# Tuning a nanobody against an anti-sigma factor antagonist

The target is an anti-sigma factor antagonist from an unclassified Micromonospora, and the binder is a nanobody of 118 residues.

Target sequence: MRDSGDRFAVAMDVRDHVVELRPVGEIDIATVSAFRAALWAAPARPVLRVDLSGVRLLSAAGVRALAAAHLRVRARGGELVLVDPEPVVARVLRVTGLHRVVPVRESGREPELLACAAA

Starting nanobody: QVKLEESGGGLVQAGGSLRLSCAASGRGFSLYVMGWFRQTPGKERELVAAIHGDGINTHYADSVKGRFTISRDNAKSTVYLQMNSLKPEDTAVYYCAAFSSTSDNDYWGPGTQVTVSS

The site centers on a target helix that runs from Ser33 and positively charged Arg36 to a hydrophobic patch of Ala37, Trp40 and Ala41, with Arg64 nearby. The nanobody meets it mainly with its third binding loop, CDR3, and the adjoining framework. Numbering is sequential along each chain and follows no antibody scheme. All structures and binding effects here are computed, not measured, and may be mistaken.

1. S100A trims a CDR3 serine whose hydrogen bond to the target's Arg36 runs through backbone. True or false: this mutant is predicted to bind less tightly than the start. False; the two are roughly equal. Ala100 keeps the bond, so the hydroxyl seems dispensable. The starting design remains the running best.

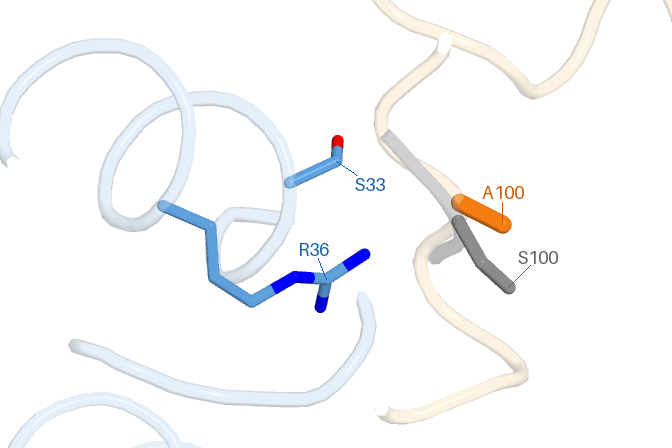
S100A beside target Ser33 and Arg36, with the old side chain gray, the new one orange and target residues blue. Here and below, any dashes link polar atoms that lie close in one sampled model; the text counts only contacts that most of the models share.

2. Ser103 in CDR3 also has a backbone hydrogen bond to target Arg36. Is predicted binding gained or reduced with S103D? Gained, and the mutant becomes the running best. Asp103 keeps the bond, and the binder's Asn105 adds a backbone bond to the same arginine. Extra negative charge may suit this positive region, though no new salt bridge appears.

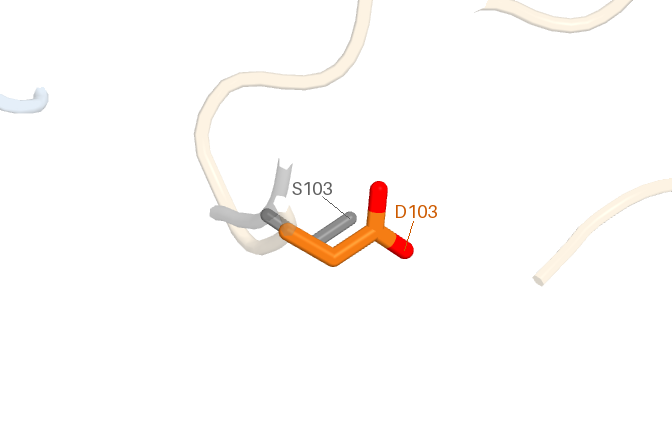
S103D, with no target residue near enough to draw.

3. F99A removes a CDR3 ring that lies against target Ser33, Arg36, Ala37 and Trp40. What's the computed verdict? Unfavorable: much weaker binding. The mutant has no reliable placement on the target, probably because a methyl group cannot cover the surface that phenylalanine buries.

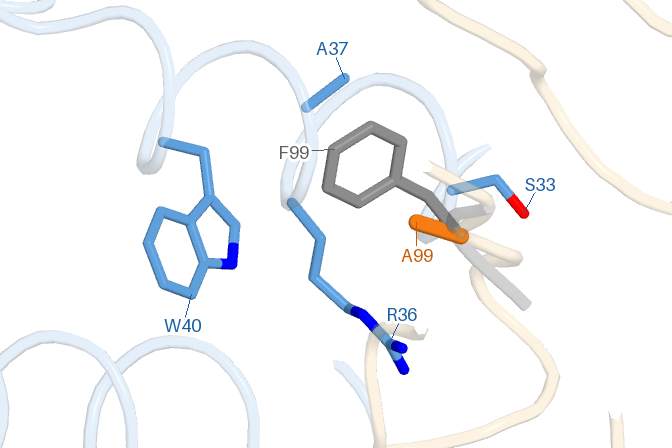
F99A overlaid on the earlier pose, with target Ser33, Arg36, Ala37 and Trp40.

4. The binder's Ser100 has its backbone bond to target Arg36, while its Asp104 forms a salt bridge with target Arg64. True or false: S100P/D104Y changes predicted binding very little. False; it deteriorates, and the binding geometry becomes uncertain. Proline restricts the backbone and tyrosine removes a charge, so either could be responsible.

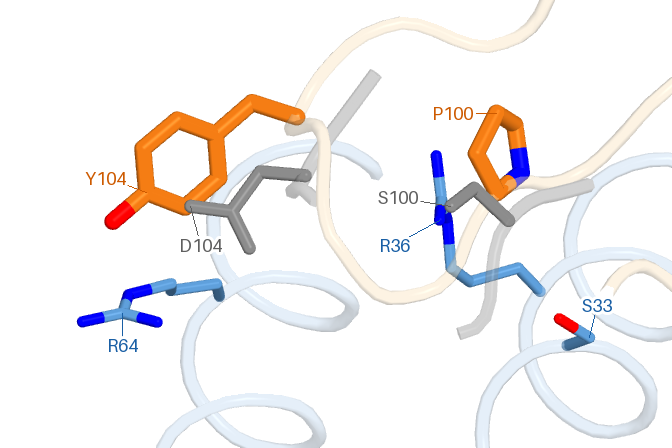
S100P/D104Y with target Ser33, Arg36 and Arg64.

5. Leu31 in CDR1 only grazes target Ser33, while Ser101 in CDR3 rests on target Ile29 and has a backbone bond to Ser33. True or false: L31W/S101R is expected to bind less tightly than the running best. True, and no dependable pose emerges. The larger side chains may crowd the start of the helix, but their effects cannot be separated.

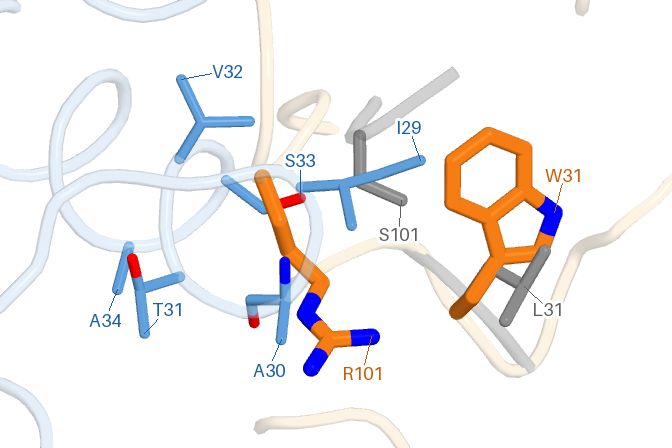
L31W/S101R overlaid on the earlier pose, with target Ile29 through Ala34.

6. F99W enlarges the binder's ring that sits on the target helix between Ser33 and Trp40. Is modelled binding gained or reduced? Greatly reduced, with no convincing docked arrangement. Since alanine also fares badly, the position appears to need a particular size and shape.

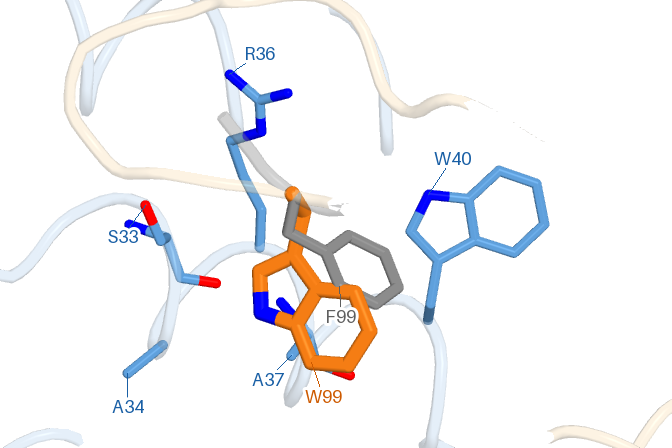
F99W overlaid on the earlier pose, with target Ser33, Arg36, Ala37 and Trp40.

7. Asn57 in CDR2 hydrogen-bonds to the backbone of target Arg2, and the binder's Asp104 pairs with target Arg64. What's the predicted verdict on N57Y/D104Y? Unfavorable: far weaker binding. The new contacts cannot be assigned with confidence. Losing the salt bridge is again a suspect, although the CDR2 mutation may contribute.

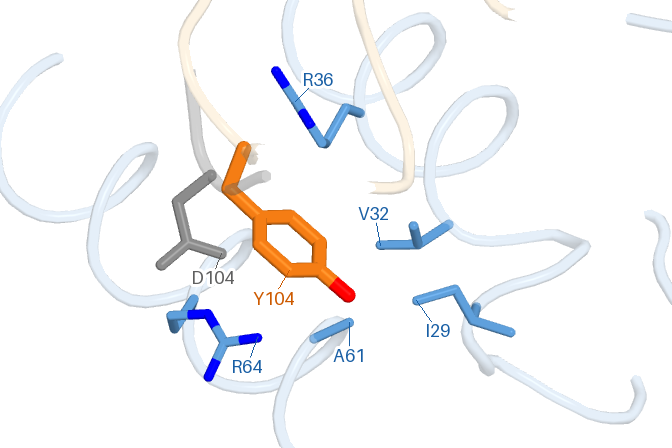
D104Y with target Ile29, Val32, Arg36, Ala61 and Arg64.

8. S100G strips the side chain from the binder's Ser100, still linked by a backbone bond to target Arg36. True or false: predicted binding hardly changes. False; it improves greatly, and S100G joins S103D in the running best. Gly100 now bonds backbone to backbone with target Ser33. The binder's Val33, Ser101 and Asp104 gain hydrogen bonds involving backbone with target Ser33, Ile29 and Arg36, respectively, while its Asp103 and Asn105 lose theirs to Arg36. Glycine allows backbone angles that serine and alanine disfavor, which probably lets the loop settle against the helix.

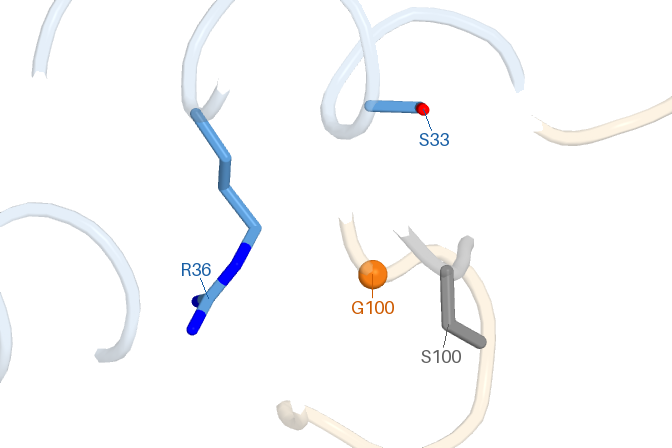
S100G with target Ser33 and Arg36.

9. Asp106 in CDR3 forms salt bridges with target Arg36 and Arg72, and both touches and hydrogen-bonds to target Trp40. True or false: D106E is predicted to bind less tightly than the running best. True, by a wide margin, and no clear pose remains. Glutamate keeps the charge but is one carbon longer, so these contacts likely depend on exact reach.

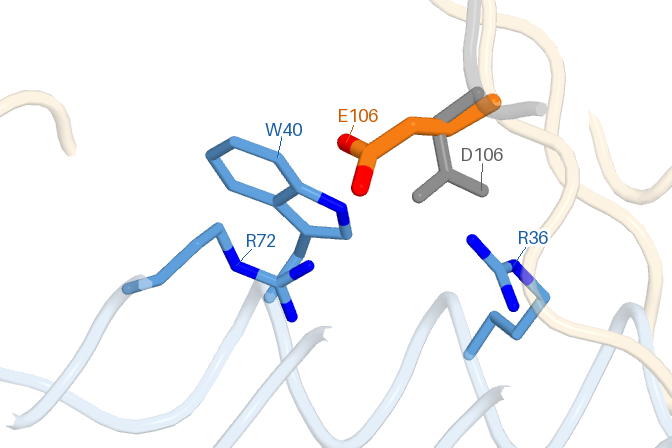
D106E overlaid on the earlier pose, with target Arg36, Trp40 and Arg72.

10. The binder's Asp104 leans on target Arg64, pairs with its charge and has a backbone bond to target Arg36. Is computed binding gained or reduced with D104G? Sharply reduced. Gly104 keeps the backbone bond but loses Arg64, and the binder's Gly100 switches its bond from target Ser33 to Arg36. New contacts elsewhere, including binder Arg45 against target Trp40, apparently cannot make up for the acidic side chain.

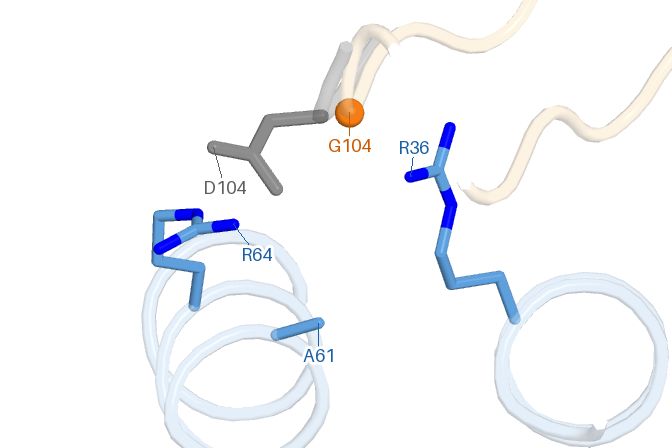
D104G with target Arg36, Ala61 and Arg64.

11. Ser101 in CDR3 hydrogen-bonds to the backbone of target Ile29. What's the modelled verdict on S101Y? Unfavorable: much weaker binding. The nanobody shifts, placing Tyr101 against target Val47, Glu79 and Val81, with a backbone bond to Arg49. The binder's Val33 and Gly100 lose their bonds to target Ser33, and its Phe37 leaves target Ala41. The ring may be too large for the original arrangement.

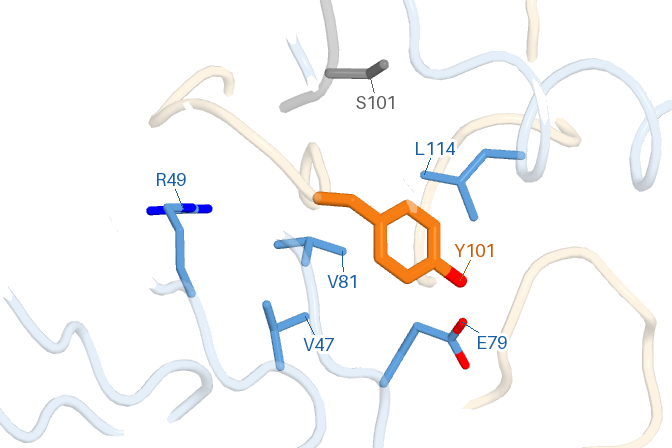
S101Y with the old binder overlaid on the new pose, near target Val47, Arg49, Glu79 and Val81.

12. Asp54 in CDR2 sits near a like charge, the target's Asp3. True or false: D54Y makes little difference to predicted binding. False; it deteriorates badly. Tyr54 lies against target Arg2 and Asp3, but the binder's Val33, Phe99 and Gly100 all lose backbone bonds to target Ser33. Relieving a repulsion at the edge seems to cost a better fit at the center.

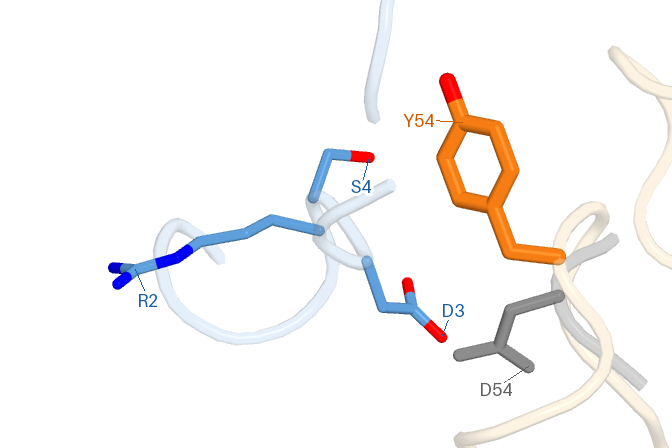
D54Y with target Arg2, Asp3 and Ser4.

13. The binder's Asn57 and Asn105 now only brush target Asp3 and Arg36, respectively. True or false: N57K/N105Q is expected to bind less tightly than the running best. False; predicted binding is tighter, and both mutations carry forward. Lys57 forms a salt bridge with target Asp6, Gln105 stays at the fringe of Arg36, and the binder's Ser101 loses its bond to target Ile29. The new charge pair is a plausible explanation, but neither mutation is tested alone.

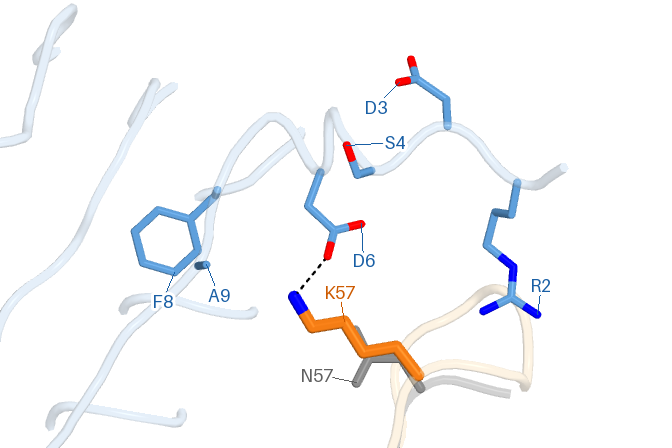
N57K with target residues including Asp3, Asp6 and Phe8.

14. The binder's Phe99 covers target Arg36, Ala37 and Trp40, and its Asp104 still pairs with target Arg64. Is predicted binding gained or reduced with F99W/D104N? Heavily reduced, leaving the pose unresolved. Asparagine lacks the charge for a salt bridge, but tryptophan is harmful alone in mutant 6, so the share due to D104N is unknown.

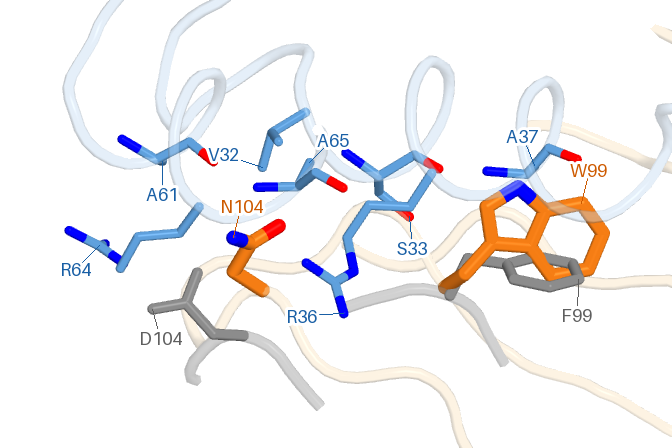
F99W/D104N overlaid on the earlier pose, with target Ser33, Arg36, Ala37 and Arg64.

15. F99W returns by itself, replacing the ring on target Arg36, Ala37 and Trp40 in a loop that now contains Gly100. What's the computed verdict? Unfavorable: far weaker binding, again without a trustworthy pose. The more flexible loop apparently still cannot accommodate the larger ring.

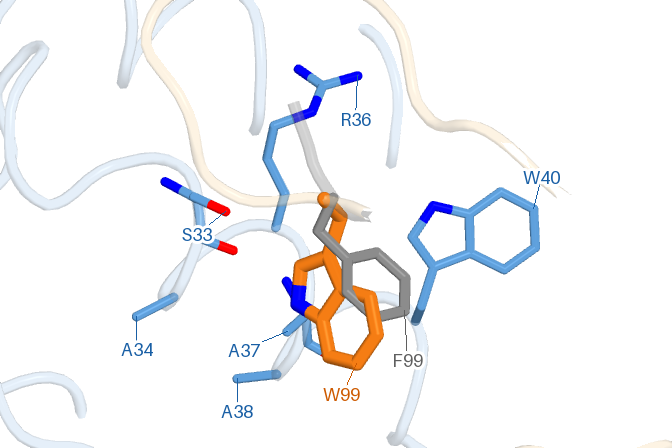
F99W overlaid on the earlier pose, with target residues including Arg36, Ala37 and Trp40.

16. Tyr32 in CDR1 makes only glancing contact with target Ser33, whose backbone bonds to that of the binder's Gly100. True or false: Y32Q/G100Q leaves modelled binding nearly unchanged. False; it deteriorates severely. Both glutamines merely skim the target. Binder positions 99 and 100 lose their backbone bonds to Ser33, though Gln105 gains one to target Arg36. This fits a preference for glycine at 100, without ruling out an effect of Y32Q.

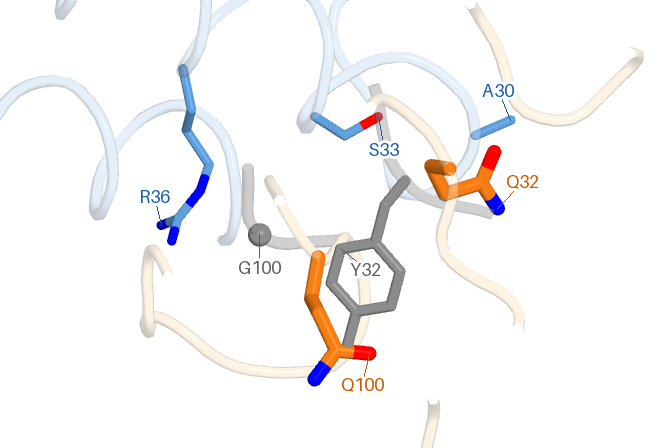
Y32Q/G100Q with target Ala30, Ser33 and Arg36.

17. D104R reverses the charge of the binder's aspartate that pairs with target Arg64. True or false: the mutant is predicted to bind less tightly than the running best. True, much less tightly, and it cannot be placed with confidence. A long, positive side chain near target Arg36 and Arg64 probably turns attraction into repulsion.

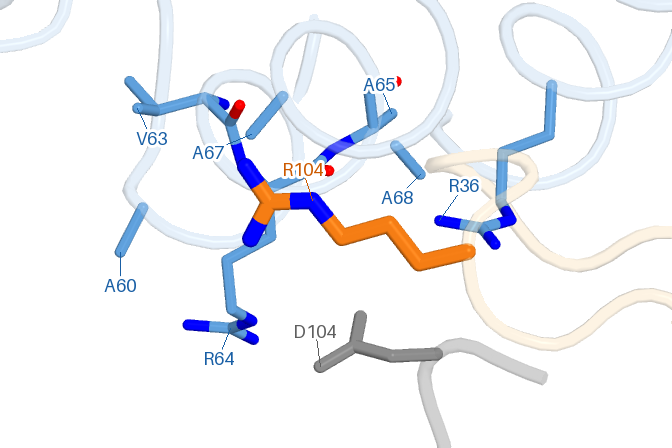
D104R overlaid on the earlier pose, with target residues including Arg36 and Arg64.

18. The binder's Tyr32 lightly contacts target Ser33, while its Phe99 lies over target Arg36, Ala37 and Trp40. Is expected binding gained or reduced with Y32S/F99L? Greatly reduced, with no well-defined pose. Leucine is hydrophobic but lacks a flat ring, which may be the problem, although Y32S could also matter.

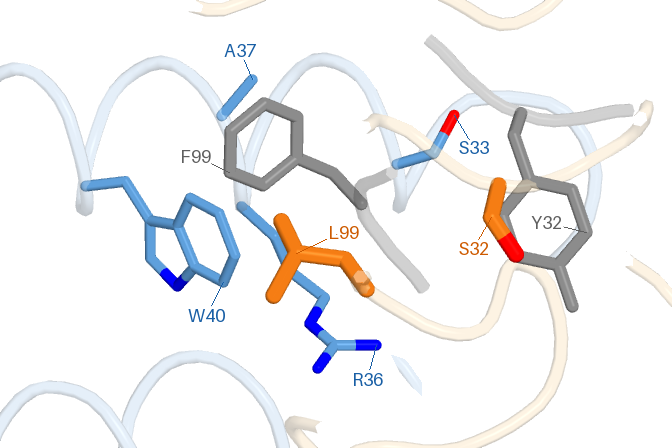
Y32S/F99L overlaid on the earlier pose, with target Ser33, Arg36, Ala37 and Trp40.

The best design overall is mutant 13, which carries N57K/S100G/S103D/N105Q. It is predicted to bind far better than the start, with a confidently modelled interface.

Final nanobody: QVKLEESGGGLVQAGGSLRLSCAASGRGFSLYVMGWFRQTPGKERELVAAIHGDGIKTHYADSVKGRFTISRDNAKSTVYLQMNSLKPEDTAVYYCAAFGSTDDQDYWGPGTQVTVSS

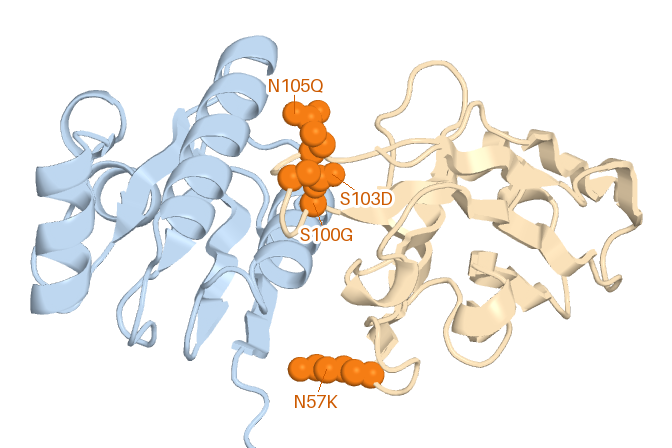
The final complex, with the target pale blue, the binder pale orange and side chains that differ from the start as orange spheres.

For this target, the predictions favor a CDR3 that fits closely along the helix. That means phenylalanine at binder position 99 over target Arg36, Ala37 and Trp40, and glycine at 100 for a backbone bond to target Ser33. They also favor an acidic loop, with Asp104 facing target Arg64, the short Asp106 meeting target Arg36 and Trp40, and Asp103 helping without a salt bridge of its own.

Around that core, the binder's Val33, Phe37, Leu47 and Trp108 provide hydrophobic contact with the helix, its Thr102 touches target Ile29, and its Glu44 pairs with target Arg45, though none of these is varied. Binder Lys57, which reaches target Asp6, is favored in combination with Gln105.

The predictions argue against shrinking or enlarging the binder's Phe99, lengthening Asp106, removing or reversing the acidic side chain at 104, and placing a bulky tyrosine at 54 or 101. In these models, a new contact at the rim is a poor trade if it costs the backbone hydrogen bonds to the target's Ser33.